A glutamate exposed on a helical face of the target, a Coat F domain-containing protein from Bacillaceae, stood out at this site because the starting antibody Fv hydrogen-bonded to it through backbone alone. All structures and binding changes described here were predicted by computation, not observed in experiments.

Target sequence: MMALNNQMKELLDMATLTYLMAKRYEYVDPQKHMYYYQLHFQYVMQLEQQYMMMGGIGSPDQYNQYPIY

Starting Fv: VH: QVQLQQSGPRLVRPSQTLSLTCAISGDSITAEGYFWSWIRQSPSRGLEWLGRTLYIIKPINKYAVSVESRITVNPDTSRNQFTLQLNSVTPEDTALYYCARMPIPNVSLNKEEYWGQGTLVTVSS VL: QSALTQPASVSGSPGQSITISCTGTSSDGFNPNYIHWYQQHPDKAPKVLLYEATKRPSGVSSRFSGSKSGNTASLTISGLQAEDQADYHCQSAGVGTPSVFGGGTKLTVL

Folding the sequences together gives this model.
């Protein structure tokens, strides 16, 4: 079982913030919506990379809280 | 120009709740890219980050572990301000309290910080 | 809880260079890229000198520079001047963990 380190907690919080920013603009400003959605995706991918670099086994369920769409 | 104006009582009795307000002018509490933070300073502990809030579609808060059971930071978008509530205070909570606007890494366009004027709060019977 | 270690005091003579260190004390993913440096004169709020370890805001003298290595960020003040006498603080200012300040360093200009 792998616990989140501070670096992964940073990425998770940034993924959370960018997801909520994307939601804020979803039906208001398509350019900002896409901008923050892209940032969100980048943070999710970095989080996955960090998990893989730590030799992660199994699913890192913690980052599924805000799915990529 | 962005300004942060603090208000609140300067004397609080032990076991009561310390409440401070930070009013924002020249910017919006919903502005992209900023945390709205509370910091305190005492001779014994130096600068101590207490917590911060961010309002996007809802408040998103984070608090220092040392106070997380007693602290609440609330944004108020209608009044363009944010508040600190610290419950069950003791004399150890005596400090100079600051509010501040702090840029979020990789999001903020402006890297400047703005600090309130400071409020010295004494907790004493 | 992560802690940031700074020397309690440093001193230097005018014209000299001095360096103040800020070291993470935990093995839990300290990232010096999130370190900010503040200067604080008596009875004033702290002022940002450097953000993200090495970056200098507009209006801050180039005499203030930053570096990083491993778990340590460093502030260097070159060409020391009397007005540099102040307290200096480092802060970890990331997003995902609670922010913390170092204990502070008192700089005395001799």
């Amino acid at each position: 079982m792998m616990a989140l380190n501070n670096q992964m907690k940073e990425l998770l919080d940034m993924a959370t913030l960018t997801y909520l920013m994307a939601k804020r603009y979803e039906y208001v400003d398509p350019q900002k919506h896409m901008y923050y959605y892209q940032l969100h995706f980048q943070y999710v991918m970095q989080l996955e990379q960090q998990y893989m670099m730590m030799g992660g086994i199994g699913s890192p369920d913690q980052y599924n809280q805000y799915p990529i769409y | 120009q962005v300004q942060l104006q603090q208000s609140g009582p300067r004397l609080v009795r032990p076991s009561q709740t310390l409440s401070l307000t930070c009013a924002i002018s020249g910017d919006s509490i919903t502005a992209e890219g900023y945390f709205w933070s509370w910091i305190r300073q005492s001779p014994s502990r130096g600068l101590e980050w207490l917590g911060r809030t961010l309002y996007i579609i809802k408040p998103i808060n984070k608090y220092a572990v040392s106070v997380e059971s007693r602290i609440t930071v609330n944004p108020d978008t209608s009044r363009n301000q944010f508040t600190l509530q610290l419950n069950s205070v003791t004399p150890e909570d005596t400090a100079l309290y600051y509010c501040a606007r702090m840029p979020i890494p990789n999001v903020s366009l402006n890297k400047e910080e703005y600090w309130g004027q400071g409020t010295l709060v004494t907790v004493s019977s | 809880q992560s802690a940031l270690t700074q020397p309690a005091s440093v001193s230097g003579s005018p014209g000299q260079s001095i360096t103040i260190s800020c070291t993470g004390t935990s093995s839990d993913g300290f990232n010096p890229n999130y370190i900010h440096w503040y200067q604080q004169h008596p009875d004033k709020a702290p002022k940002v000198l450097l953000y993200e370890a090495t970056k200098r805001p507009s209006g801050v003298s180039s005499r203030f520079s930053g570096s990083k290595s491993g778990n340590t960020a460093s502030l260097t003040i070159s060409g020391l001047q009397a007005e540099d006498q102040a307290d200096y603080h480092c802060q970890s200012a990331g997003v995902g963990t609670p922010s913390v300040f170092g204990g502070g360093t008192k700089l005395t200009v001799l």

The prefixes H: and L: mark the antibody's heavy and light chains, and unprefixed residues belong to the target. Numbering is sequential along each chain.

Initially, L:Val95 and L:Gly96 made the backbone hydrogen bonds to that glutamate, Glu10. CDR-H2 lay against Leu17, Leu20, Met21 and Arg24, H:Lys62 paired with Asp13, and H:Glu32 reached Tyr25, Lys32 and Tyr36. Each candidate was built on the running best and compared with it.

## Candidate 1

L:D28L left predicted binding essentially unchanged and was not kept. In CDR-L1, the aspartate had hydrogen-bonded to Asn6 through its backbone, whereas the leucine only grazed that residue. The bond therefore seemed to contribute little.

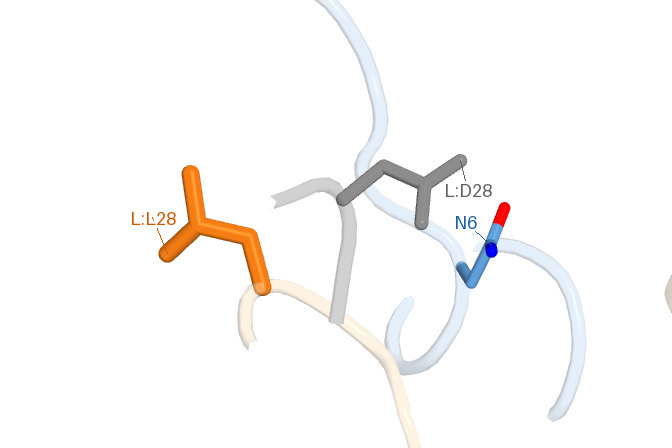
L:D28L beside Asn6, with the old side chain in gray, the new one in orange and the target residue in blue. In every panel, a dashed line is a polar contact in that particular model; only those that persist from model to model count as bonds in the text.

## Candidate 2

H:E32G ranked higher and became the running best. The CDR-H1 glutamate had rested against Met21, hydrogen-bonded to Tyr25 and Tyr36 and formed a salt bridge with Lys32; glycine merely brushed Met21. The pose shifted, and H:Ile57 and H:Ile60 lost packing. In exchange, the backbones of H:Ala31 and H:Asn106 bonded to Tyr25 and Tyr35, respectively, and H:Val107 met Leu17. Removing the side chain may have let CDR-H3 settle onto the target while avoiding the cost of partly burying a charge.

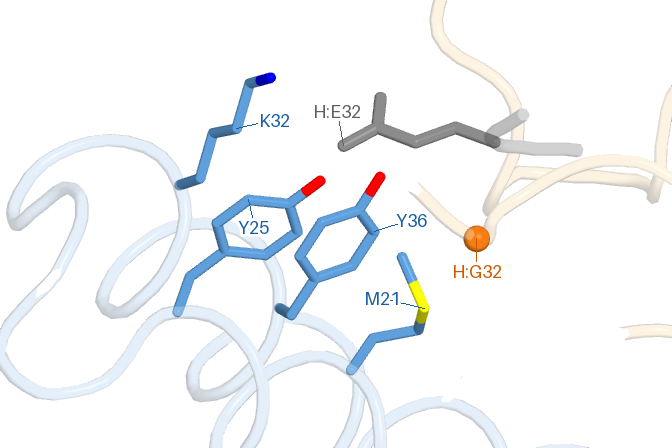
H:E32G with Met21, Tyr25, Lys32 and Tyr36.

## Candidate 3

With L:D28N, the design ranked about level, so the running best stood. The aspartate by then touched Asn6 only lightly, and asparagine made no lasting contact, suggesting that charge mattered little here.

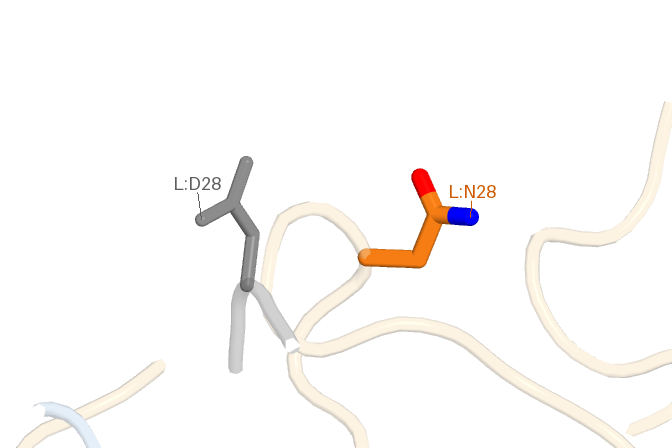
L:D28N, with the old binder laid onto the new pose and no target residue close enough to draw.

## Candidate 4

Predicted binding was improved by H:L54F+H:I57L, and both CDR-H2 substitutions were carried forward. H:Phe54 kept the leucine's contact with Leu17 and extended to Met21, while position 57 lost its faint contact with Leu20. Elsewhere, H:Phe35 gained packing against Leu17 and H:Ile104 against Met14, and the H:Lys62 salt bridge to Asp13 formed again, although H:Ala31, H:Val107 and H:Leu109 lost contacts. A broad aromatic ring plausibly suited this nonpolar patch, but neither substitution was tested alone.

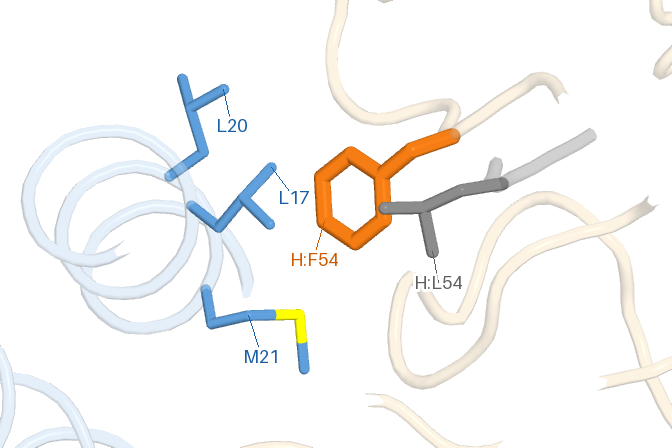
H:L54F with Leu17, Leu20 and Met21.

## Candidate 5

H:K58R made no appreciable difference to the ranking and was set aside. Neither lysine nor arginine engaged the target steadily from this CDR-H2 position, and the positive charge was preserved.

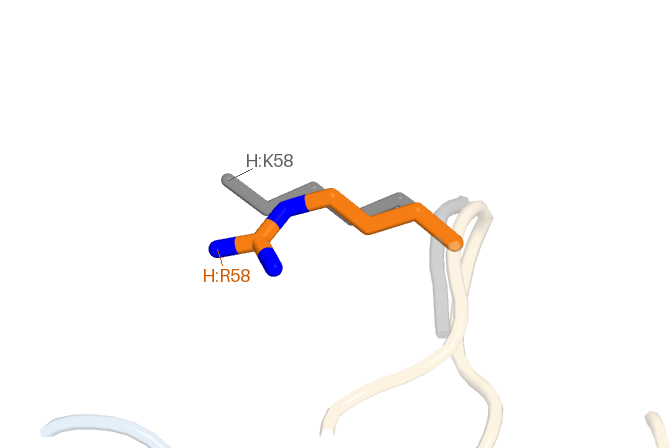
H:K58R, with no target residue near enough to be shown.

## Candidate 6

L:G96R was predicted to diminish binding greatly and was rejected. The arginine in CDR-L3 retained glycine's backbone bond to Glu10, added packing against Lys9 and Asp13, and formed a salt bridge with the latter. However, H:Lys62 lost its own bridge to Asp13, H:Phe35 left Leu17 and H:Ile56 left Leu20, despite some gains in CDR-H3. The long side chain may have competed for Asp13 and unsettled the heavy chain.

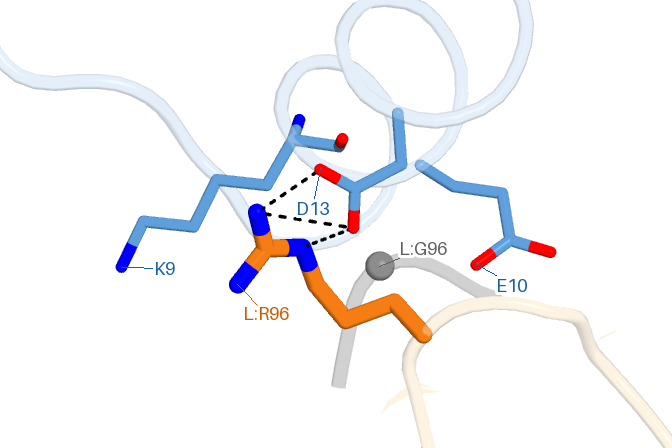
L:G96R with Lys9, Glu10 and Asp13.

## Candidate 7

L:I35V+L:G94A was superior by the score and became the running best. Position 35 in CDR-L1 had no steady target contact in either form, and position 94 in CDR-L3 skimmed Glu10 both before and after. The contacts did not explain the gain, which could not be assigned to either substitution.

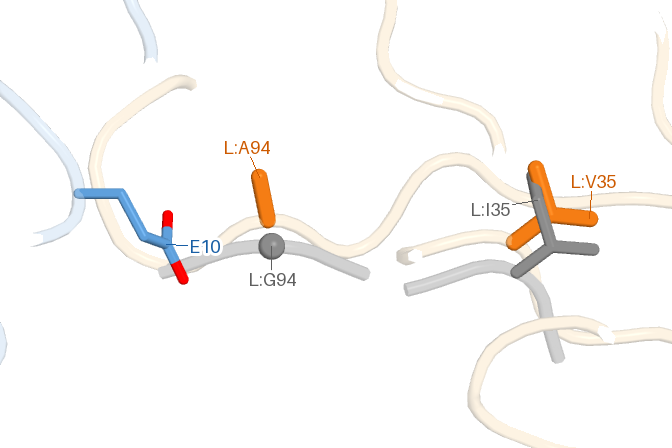
L:I35V+L:G94A with Glu10.

## Candidate 8

H:N106L+L:Y34E ranked far lower and was discarded. In CDR-H3, H:Asn106 had hydrogen-bonded to Tyr43, lain against Leu39 and bonded through its backbone to Tyr35, while L:Tyr34 in CDR-L1 had leaned on Glu10. The new complex could not be modelled with confidence. Leucine lacks a hydrogen-bonding side chain, and a glutamate could repel Glu10, so either change may have been responsible.

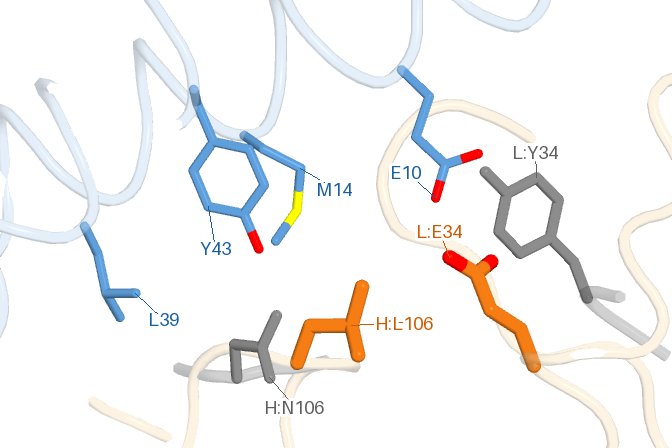
H:N106L+L:Y34E with Glu10, Met14, Leu39 and Tyr43.

## Candidate 9

H:G32D+L:V35I reduced predicted binding and was not retained. Unlike glycine, the aspartate bonded to Tyr25, Tyr36 and Lys32, much as the original glutamate had. H:Leu57 gained contact with Leu20, but H:Asn106 lost Tyr35 and Leu39, and H:Val107 lost its backbone bond to Tyr36. An acid at position 32 again appeared to come at the expense of CDR-H3, although the reversion to L:Ile35, still without steady contact, may also have contributed.

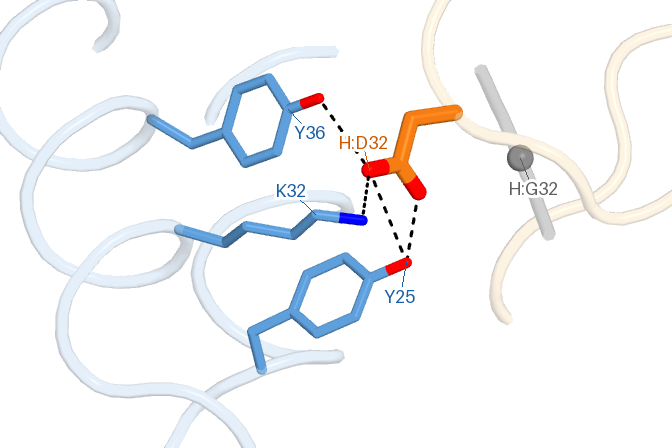
H:G32D with Tyr25, Lys32 and Tyr36, the old binder laid onto the new pose.

## Candidate 10

L:T97W was inferior by the score and was dropped. The CDR-L3 threonine had packed against Asn6, and tryptophan reached Lys9 as well. CDR-L1 rearranged its hydrogen bonds, but L:Val95 and L:Gly96 lost their backbone bonds to Glu10, and H:Lys62 came near the like-charged Lys9. The bulky ring probably displaced the loop.

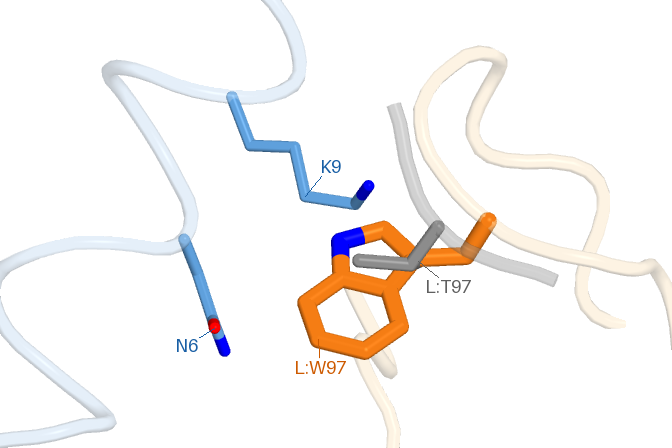
L:T97W with Asn6 and Lys9.

## Candidate 11

H:F35W+H:I104Y was expected to hurt binding severely and was not adopted. H:Phe35 in CDR-H1 had contacted Leu17, and H:Ile104 in CDR-H3 had covered Met14 and Leu17. No reliable arrangement emerged for the variant. Larger, more polar side chains may have overfilled this hydrophobic region, though their separate effects were unknown.

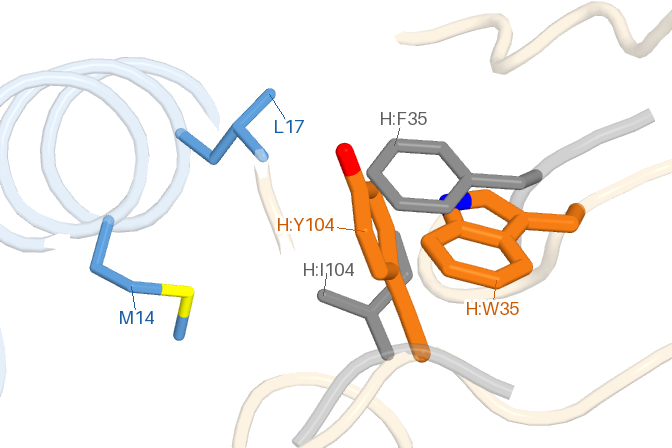
H:F35W+H:I104Y with Met14 and Leu17.

## Candidate 12

Predicted binding was sharply reduced by L:G96N, so glycine stayed. Asparagine preserved the backbone bond to Glu10 and added packing against Lys9 and Glu10. Despite gains elsewhere, H:Ile104 lost Leu17, L:Asp28 lost its bond to Asn6, and the H:Lys62 bridge to Asp13 broke again. Since neutral and charged replacements both fared badly, the position probably required glycine's small size or backbone flexibility.

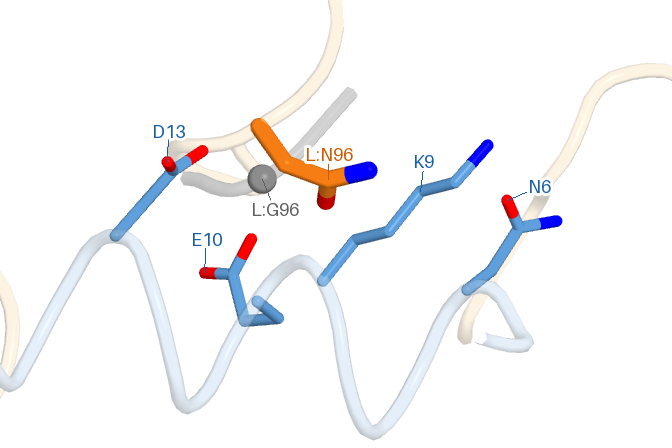
L:G96N with Asn6, Lys9, Glu10 and Asp13.

## Candidate 13

H:N106G+L:T97S ranked far below the running best, which was kept. Glycine gave up the asparagine's bonds to Tyr35 and Tyr43 and only brushed Met14, Leu39 and Tyr43. Serine lost the threonine's contact with Asn6, and H:Ile104 came off Met14. Loss of the CDR-H3 anchor was a plausible cause, but the light-chain change could not be excluded.

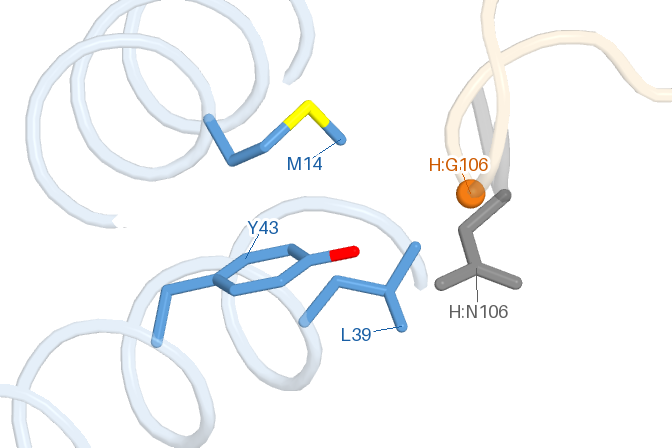
H:N106G with Met14, Leu39 and Tyr43.

## Candidate 14

H:G32I was markedly inferior by the score and was rejected. Glycine had sat lightly against Met21, whereas the isoleucine variant could not be placed on the target with confidence. Together with the glutamate and aspartate results, this suggested that bulk here was unfavorable even without a charge.

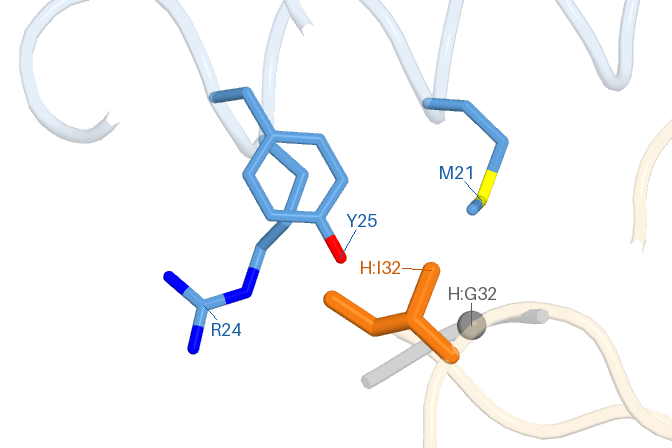
H:G32I with Met21, Arg24 and Tyr25.

## Candidate 15

A large fall in predicted binding followed L:A94L+L:V95L, and neither was kept. L:Leu94, like alanine, scarcely reached Glu10, while L:Leu95 kept the valine's contacts with Glu10 and Met14 and added Asp13. Meanwhile, H:Ile104 lost Met14 and H:Asn106 lost Leu39. Extra bulk in CDR-L3 may have crowded the neighboring CDR-H3.

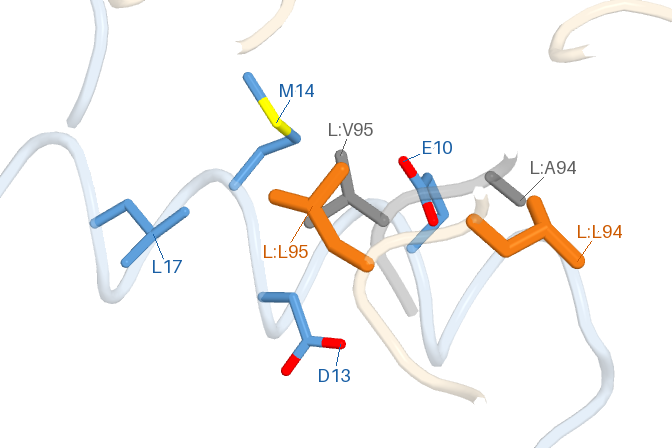
L:A94L+L:V95L with Glu10, Asp13, Met14 and Leu17.

## Candidate 16

L:G29L+L:A94N left predicted binding about the same and was not carried forward. In CDR-L1, leucine packed against Asn6, which glycine had only grazed, and position 94 remained at the margin of Glu10. L:Tyr34 gained a hydrogen bond to Glu10, while the backbone bonds from H:Thr30 to Arg24 and L:Asp28 to Asn6 disappeared. Gains and losses may have cancelled.

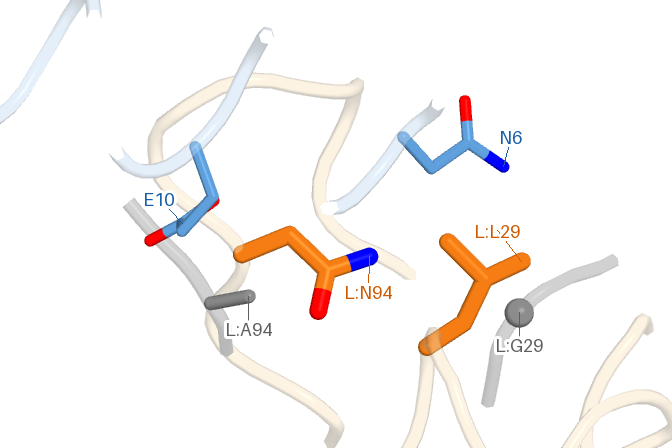
L:G29L+L:A94N with Asn6 and Glu10, the old binder laid onto the new pose.

## Final design

Candidate 7 was the overall best. It carried H:E32G+H:L54F+H:I57L+L:I35V+L:G94A, ranked far higher than the start and had a confidently predicted interface.

Final Fv: VH: QVQLQQSGPRLVRPSQTLSLTCAISGDSITAGGYFWSWIRQSPSRGLEWLGRTFYILKPINKYAVSVESRITVNPDTSRNQFTLQLNSVTPEDTALYYCARMPIPNVSLNKEEYWGQGTLVTVSS VL: QSALTQPASVSGSPGQSITISCTGTSSDGFNPNYVHWYQQHPDKAPKVLLYEATKRPSGVSSRFSGSKSGNTASLTISGLQAEDQADYHCQSAAVGTPSVFGGGTKLTVL

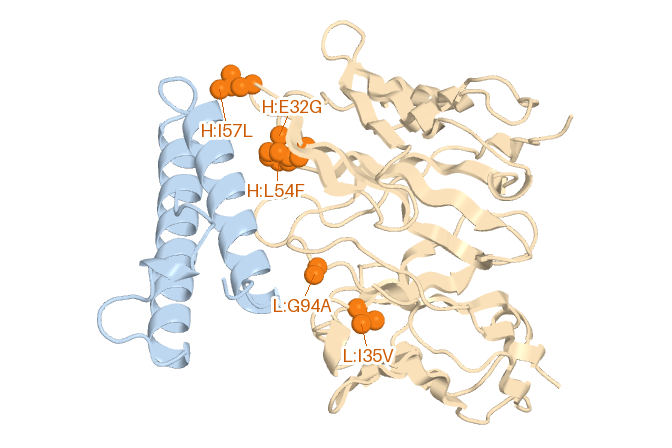
The final complex, with the target in pale blue, the binder in pale orange and side chains that differ from the start as orange spheres.

## What the predictions favored

The predictions favored close-fitting nonpolar side chains over Met14, Leu17, Leu20 and Met21, supplied by aromatic H:Phe35 and H:Phe54 and aliphatic H:Ile56, H:Ile104 and H:Val107. Polar contacts surrounded this patch. H:Asn106 bonded to Tyr43, the CDR-H3 backbone to Tyr35 and Tyr36, and the H:Thr30 backbone to Arg24, while H:Lys62 offered Asp13 a positive charge. Glu10 was best served by the backbone of compact L:Val95 and L:Gly96, with L:Tyr34 alongside and L:Thr97 against Asn6.

Glycine was preferred at H:32 and L:96, whereas the peripheral positions L:28 and H:58 tolerated the changes tried. The predictions argued against tryptophan at L:97 and, on evidence from paired substitutions only, against enlarging H:Phe35, H:Ile104 or L:Val95, replacing H:Asn106 or placing an acid beside Glu10. Above all, they disfavored side chains that won local contacts, even salt bridges, while dislodging other parts of the interface.